# Substitutions in a minibinder against a pancrustacean ubiquitin-like domain

The target was a ubiquitin-like domain-containing protein from Pancrustacea, possibly just one domain of it.

Target sequence: MSVYLMLRRMKITMFTDATESTKVSELKRIIQGLTKVEPDNQRLLTEDNRVMEDDCPLSDYGLTSATAKAQSPASLSLAFRMGKWRI

Starting binder: EREAERLLAAIARSRGLTLRVERRGDHVPYVLEVGRTLIVVDEDASPAVIRAATEEFARLVSQ

Co-folded model of the target and the binder:
């Protein structure tokens, strides 16, 4: 079941889709393809600033087809490590 | 396959904006610049993802 995401960092909004069972680590590899930043240098946060763990599925963070729709995608924050974590 | 690029290019052209093709790796994301904001879509994006991005793009250009 598809989930639709806006991934926001600074002035960038990235649009992608995934599934409820997609692991956070897999999403970081999609982001790697878009940004060329290694997953180990990425941190994803939920809207309420919860750091998302690599081996957890998106559904663990309430990201489901019912909450993350194409016409109303879920927003996540993205930070890159550049010496220190930056959002 | 290239419908996303054509649609995004048409929108950018009609609004006087630039569609950029960013860095190469395994995929070449499409980048639209709207004011100080960048919207990024994978070249293989599904129609639903393309629609979501174009709706956000339209929202931003209405600022």
């Amino acid at each position: 079941m598809s989930v639709y995401l806006m991934l926001r960092r600074m002035k960038i909004t990235m649009f992608t889709d995934a599934t409820e069972s997609t692991k956070v680590s897999e999403l970081k590899r999609i982001i790697q393809g878009l940004t060329k930043v290694e997953p180990d240098n990425q941190r994803l946060l939920t809207e309420d600033n919860r750091v998302m763990e690599d081996d957890c599925p998106l559904s663990d963070y309430g990201l489901t087809s019912a909450t993350a729709k194409a016409q109303s995608p879920a927003s996540l924050s993205l930070a890159f490590r550049m010496g220190k974590w930056r959002i | 396959e290239r419908e996303a690029e054509r649609l995004l290019a048409a929108i950018a052209r009609s609004r006087g904006l630039t569609l950029r093709v960013e860095r190469r790796g395994d995929h070449v994301p499409y980048v639209l610049e709207v004011g100080r904001t960048l919207i990024v879509v994978d070249e293989d994006a599904s129609p639903a993802v393309i629609r979501a991005a174009t709706e956000e793009f339209a929202r931003l250009v209405s600022q």

The structures and effects described here came from a computational model and are predictions, not measurements.

## The binder's second helix and third strand

The first variant carried A53Y, in the binder's second helix, where Ala53 lay against the target's Phe15. Predicted affinity was lower. The model could not place this binder reliably, perhaps because a rigid tyrosine ring needed more room than there was beside Phe15. The starting sequence remained the working design.

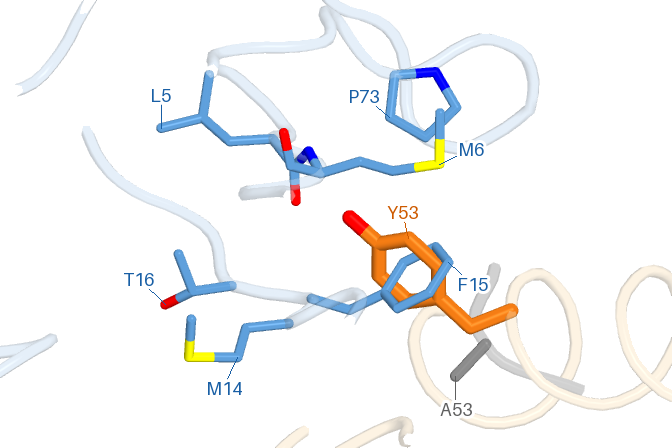
A53Y laid onto the earlier design's pose near target Met14, Phe15 and Thr16, with the old side chain gray, the new one orange and target residues blue. Here and below, any dashes link polar atoms that lie close in one sampled model; a bond that most other predictions lack is treated as absent in the text.

The next variant combined L38E, I39L and D42N in the binder's third strand with E55R in the second helix. Leu38 had made backbone hydrogen bonds to the target's Lys11 and Thr13, pairing the two proteins strand to strand, and had rested on Ile12. Ile39 had touched target Phe15 and Asp42 target Leu34, while Glu55 had no steady partner. The result was a predicted gain, and all four substitutions entered the working design. The strand positions kept their contacts, and Arg55 reached the target's Gln71. Elsewhere, binder Arg24 met target Lys36 and binder Val41 met Phe15. A glutamate near Lys11 and an uncharged amide against Leu34 both made chemical sense, but no single substitution could be credited.

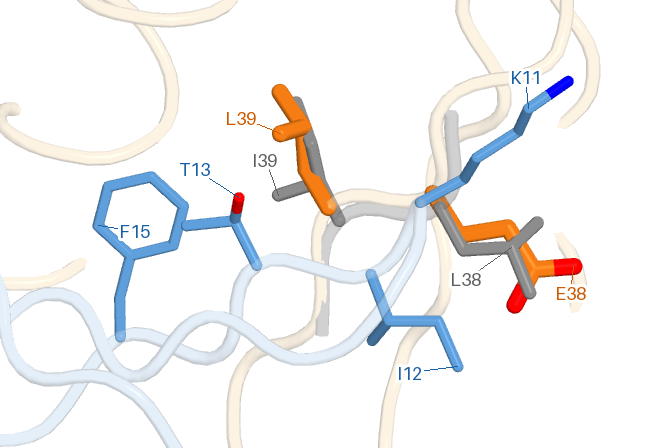
L38E and I39L with target Lys11, Ile12, Thr13 and Phe15.

V40L, N42Q, A48G and R55V were then made together. Val40 had hydrogen-bonded through its backbone to target Thr13 and Phe15, with its side chain on Met14. Asn42, Ala48 and Arg55 had touched the target's Leu34, Tyr4 and Gln71, respectively. The set was predicted to be tolerated, with little net change, and was not adopted. Leu40 kept its predecessor's contacts and added Ile12, and Gln42 stayed on Leu34, but Gly48 and Val55 only grazed the target. The binder's helix picked up contacts with target Ala70 and Met6, while those made by Arg24 and Val41 disappeared. Gains and losses may have cancelled.

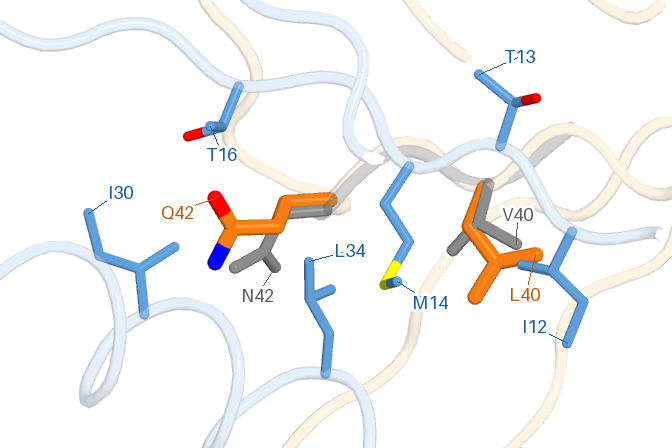
V40L and N42Q with target residues including Ile12, Met14 and Leu34.

## The paired strands

V40T changed only the valine that sat on the target's Met14. The modelled interaction became much weaker, and no dependable complex emerged. Threonine has nearly the shape of valine, with a hydroxyl in place of one methyl, so polarity was the likely problem. Burying a hydroxyl against methionine costs it its hydrogen bonds to water and offers little in return.

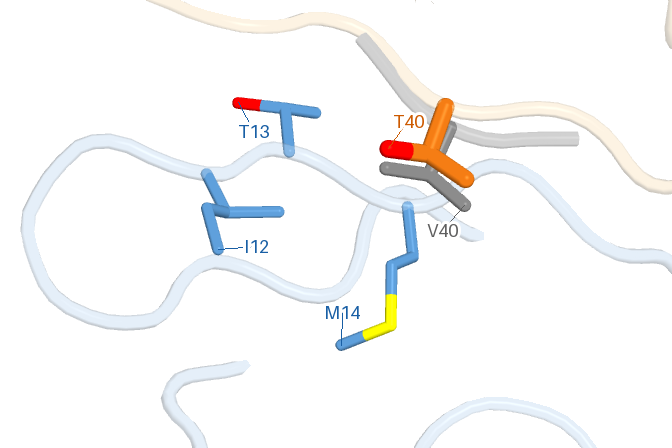
V40T with target Ile12, Thr13 and Met14.

E38R reversed the charge of binder Glu38, which paired with the backbone of target Lys11 and Thr13 and leaned on Ile12. This brought a predicted loss. Arg38 preserved all those contacts, but binder Arg36 came away from Lys11 and binder Val41 from Phe15. Arg36 already put a positive charge close to Lys11, and adding another probably increased the repulsion.

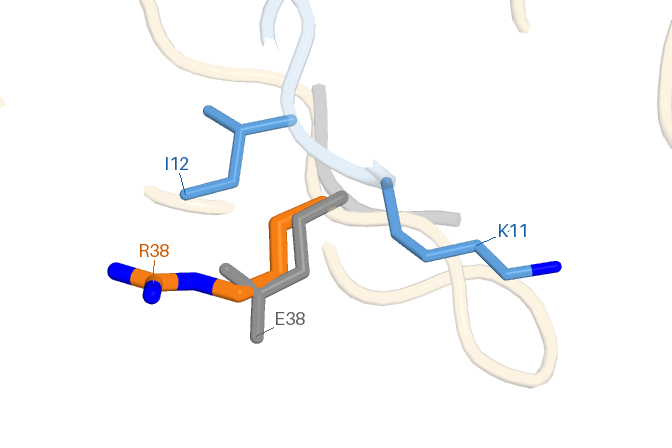
E38R beside target Lys11 and Ile12.

E38I gave the same position, with its contact on target Ile12, a branched hydrocarbon side chain. Predicted affinity fell sharply, and the binder's position became uncertain. Hydrophobicity alone was a poor explanation, since the starting design had leucine here. Removing the negative charge near Lys11 may have combined with an awkward fit for a side chain that branches right next to the backbone.

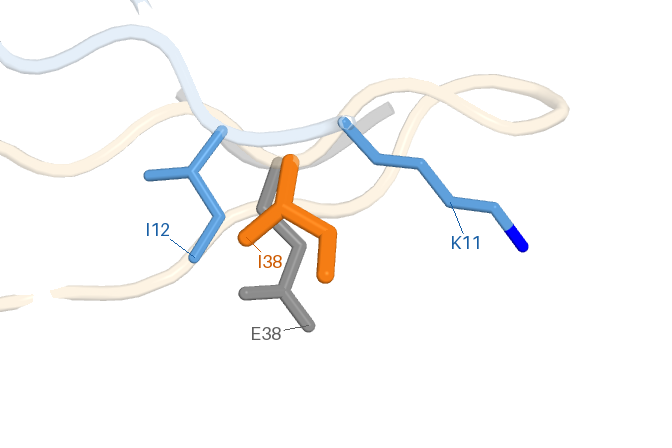
E38I beside target Lys11 and Ile12.

One residue along the binder's strand, L39H replaced a leucine that lay on the target's Phe15. It was predicted to be severely damaging. The model found no convincing way to dock the variant. A flat, polar imidazole was presumably a poor stand-in for an aliphatic side chain against the phenyl ring.

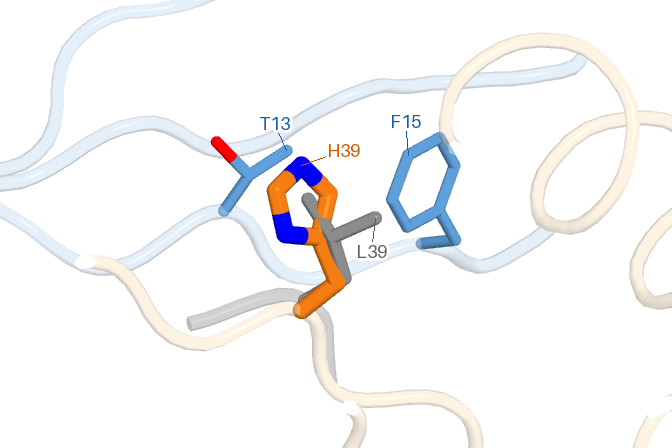
L39H with target Thr13 and Phe15.

## The Phe15 face and the adjoining strand

In the working design, Glu56 of the second helix formed a salt bridge with the target's Arg8 and also touched Phe15. The next variant changed it with E56I. A large predicted loss followed, with no trustworthy structure for the complex. Isoleucine might have supplied nonpolar surface for Phe15 but could not pair with arginine, which suggested that the salt bridge mattered.

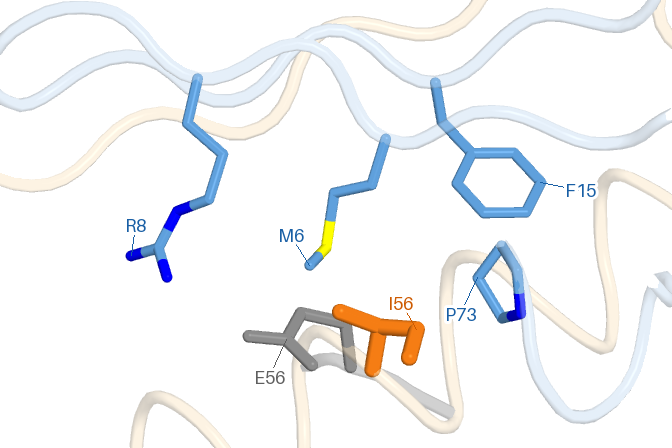
E56I among target Met6, Arg8, Phe15 and Pro73.

V40N put a small amide in place of the binder valine covering target Met14. Predicted affinity was far lower, and the binder had no well-defined placement. As with threonine, a polar group probably suited this spot badly. Asparagine also favors strands less than valine does, which could have loosened the backbone pairing.

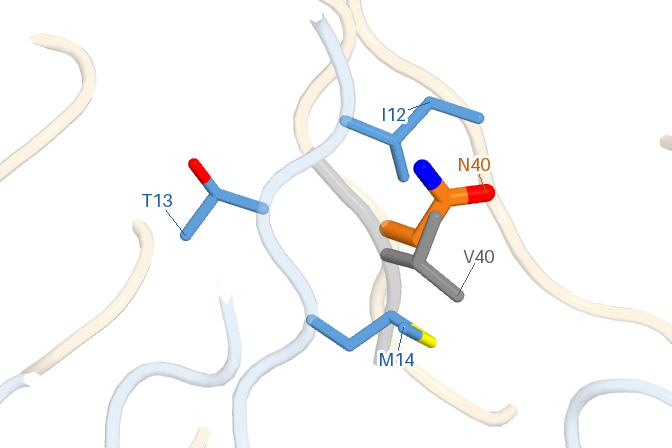
V40N with target Ile12, Thr13 and Met14.

A53L returned to the binder's helical alanine facing target Phe15. The modelled interaction grew stronger, and Leu53 joined the working design. It still touched only Phe15, while binder Val41 lost its contact with that ring. Leucine is comfortable in a helix and probably covered more of the ring than alanine had, without the length and rigidity of tyrosine.

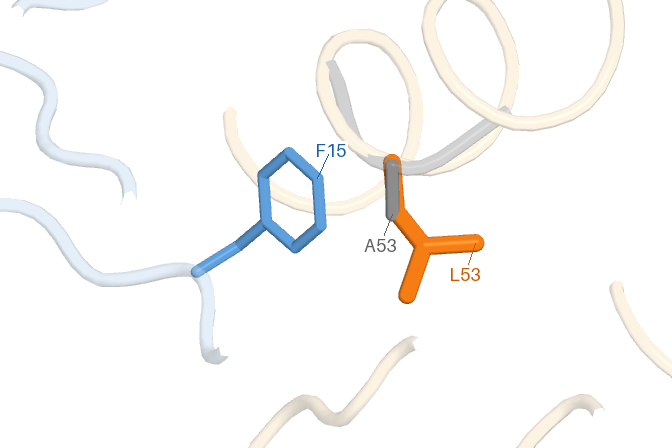
A53L against target Phe15.

A turn earlier in the helix, V49A shortened a side chain that touched the target's Tyr4, Phe15, Thr16 and Asp17. This was predicted to be very damaging, and the model no longer settled on a binding mode. Valine had spanned neighboring target strands, and removing two of its carbons likely left a gap in the middle of that contact.

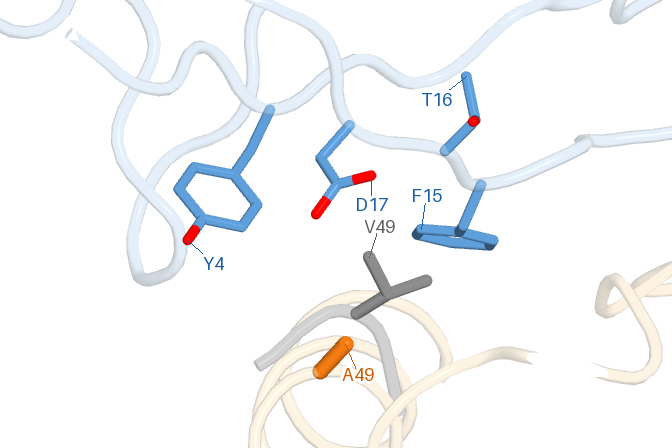
V49A laid onto the earlier design's pose, with target Tyr4, Phe15, Thr16 and Asp17.

E38S placed a short polar residue where binder Glu38 ran alongside target Lys11 and over Ile12. The predicted loss was large, and the complex could not be modelled with confidence. Serine could in principle make the same backbone hydrogen bonds, so the missing charge and the shorter reach toward Ile12 were the more likely causes.

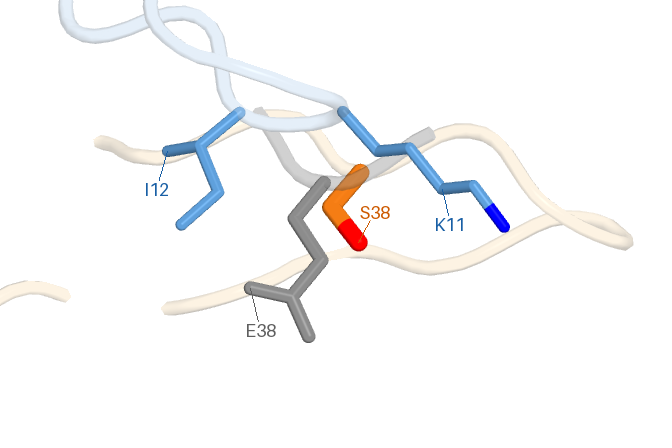
E38S laid onto the earlier design's pose, beside target Lys11 and Ile12.

With L53Y, the binder leucine resting on target Phe15 was exchanged for an aromatic residue. The modelled interaction weakened greatly, leaving no reliable placement. Tyrosine had now fared worse than both alanine and leucine here, consistent with a space that accepted a medium aliphatic side chain but not a long ring ending in a hydroxyl.

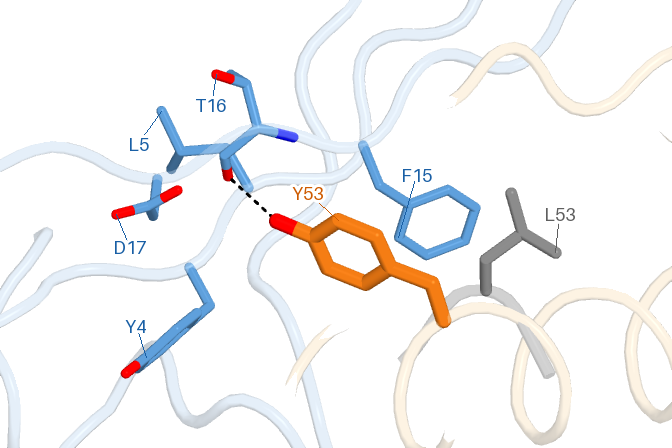
L53Y with target residues including Tyr4, Phe15 and Thr16.

## The binder's loops and third strand

Another variant combined R24L, R36Y, E38G and L53Q. In the binder's loops, Arg24 had been touching target Leu34, and Arg36 had lain against the like-charged Lys11. Glu38 had paired with the target strand and touched Ile12, and Leu53 had covered Phe15. Together the substitutions gave a steep predicted loss and no credible complex. Glycine may have made the pairing strand too flexible, and glutamine brought an amide to a hydrophobic contact, but the blame could not be divided. Any benefit from removing the charge at position 36 would have been hidden.

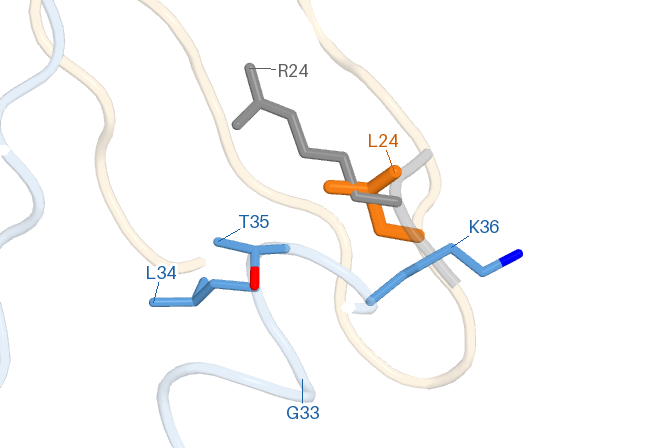
R24L laid onto the earlier design's pose, near target Gly33, Leu34, Thr35 and Lys36.

V40H introduced an imidazole at the binder position that faced target Met14. Predicted affinity was again much lower, and the docking was uncertain. Histidine was both bulkier and more polar than valine, and its result agreed with those of threonine and asparagine in pointing to a need for a nonpolar side chain.

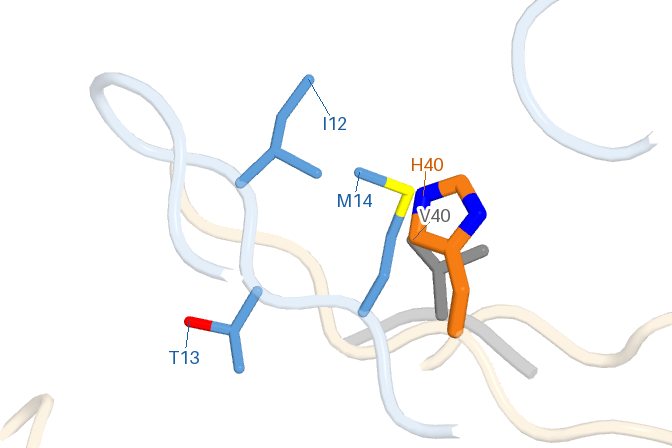
V40H with target Ile12, Thr13 and Met14.

L39Y set a tyrosine where binder Leu39 had met the target's Phe15. It was predicted to be strongly damaging. The complex still took a defined form, with Tyr39 touching Thr13 as well as Phe15, and binder Glu56 reaching target Met6. These added contacts did not explain the loss. Taken with histidine, the result suggested that rings fitted this position less well than leucine or isoleucine.

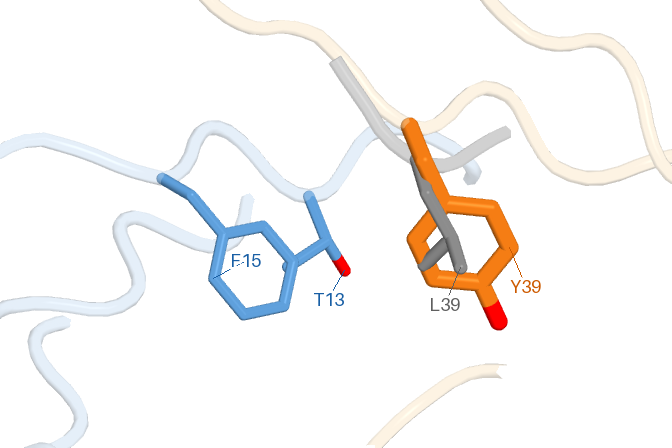
L39Y with target Thr13 and Phe15.

H27L altered a binder loop residue whose only contact had been Gly33, in the target's helix. The predicted gain was large, and the substitution was carried into the working design. Leu27 touched Ile30 and Leu34 in addition to Gly33, and binder Val41 regained its contact with Phe15. Glycine leaves an opening on a helix surface, here flanked by aliphatic residues, and leucine probably filled that greasy patch better than the polar histidine had.

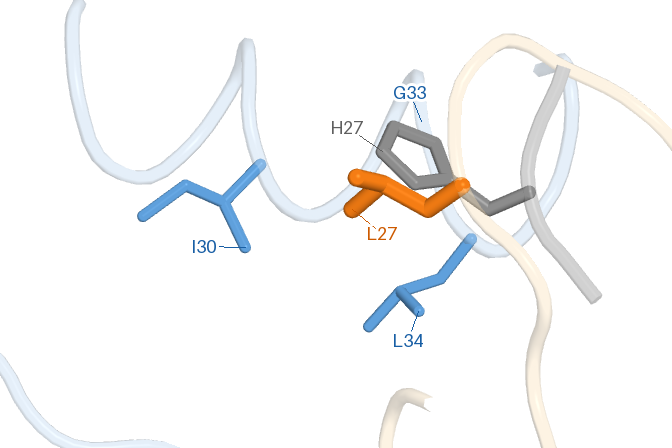
H27L against target Ile30, Gly33 and Leu34.

L27F, P29V, E38L and L39I came as a group. Leu27 had occupied the patch on the target's helix, and Pro29, in the binder's second strand, had touched Leu34 there. Glu38 had lain along target Lys11 to Thr13, and Leu39 on Phe15. The modelled interaction was far weaker, and the binder could not be positioned with any certainty. Leu38 and Ile39 had both been accommodated in the starting design, which cast some suspicion on the larger ring at 27 or the loss of proline's rigidity at 29. The two reversions could also have contributed, as none of these changes was tested alone.

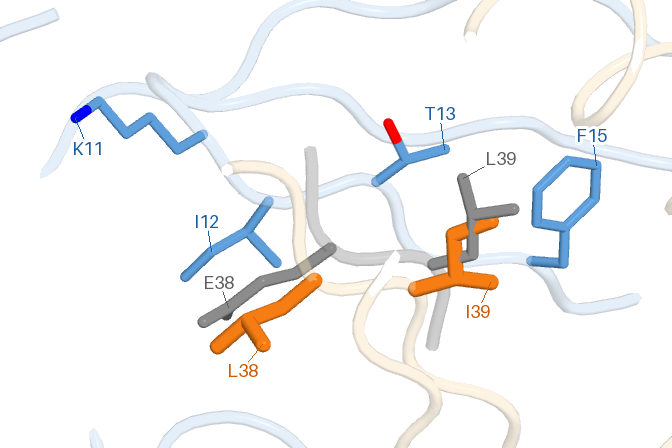
E38L and L39I with target Lys11, Ile12, Thr13 and Phe15.

V40I added a single carbon to the binder valine on target Met14. Predicted affinity was lower, and the working design kept its valine. Ile40 retained the backbone hydrogen bonds and the Met14 contact and also reached Ile12, while binder Ser46 formed a hydrogen bond to target Asp17. Binder Glu38, however, lost its contact with Ile12. The extra carbon may have taken over that surface at its neighbor's expense.

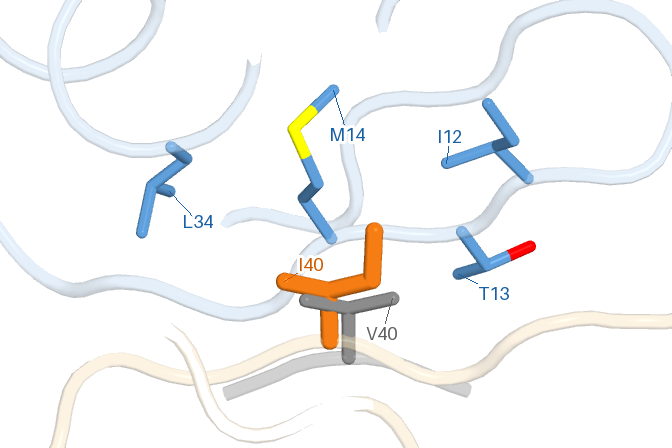
V40I with target Ile12, Thr13, Met14 and Leu34.

## The whole interface

The best design was the one reached with H27L, which also carried L38E, I39L, D42N, A53L and E55R. Its complex was modelled with confidence, and its predicted affinity was much higher than that of the starting binder.

Final binder: EREAERLLAAIARSRGLTLRVERRGDLVPYVLEVGRTELVVNEDASPAVIRALTREFARLVSQ

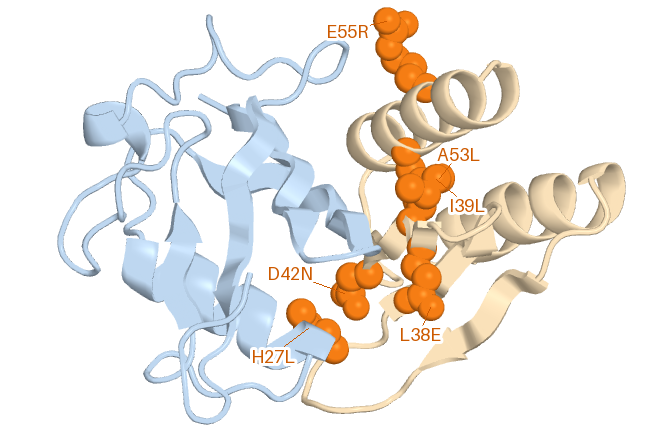
The whole final complex, with the target pale blue, the binder pale orange and the side chains that differ from the start shown as orange spheres.

The predictions favored a binder built around a strand pairing, with the backbones of binder residues 38 and 40 bonded to target Lys11, Thr13 and Phe15. Position 40, over Met14, needed a compact nonpolar side chain. Valine did better than isoleucine, leucine was tolerated within a group of changes, and every polar replacement fared badly. Position 38 did better with glutamate than with arginine, isoleucine or serine, probably because it offered both length for Ile12 and a negative charge near Lys11.

Around the target's Phe15, the model preferred aliphatic side chains, with leucine at binder positions 39 and 53 and valine at 49. At the rim it favored Glu56 opposite target Arg8. Binder Arg55 hydrogen-bonded to the backbone of target Gln71, though its own contribution was never isolated. The largest predicted gain came from leucine at binder position 27, covering Ile30, Gly33 and Leu34 on the target's helix.

The changes to avoid, according to these predictions, were rings at binder positions 39 and 53, polar groups at 40, a smaller side chain at 49, further positive charge near target Lys11, and removal of the acid that paired with target Arg8.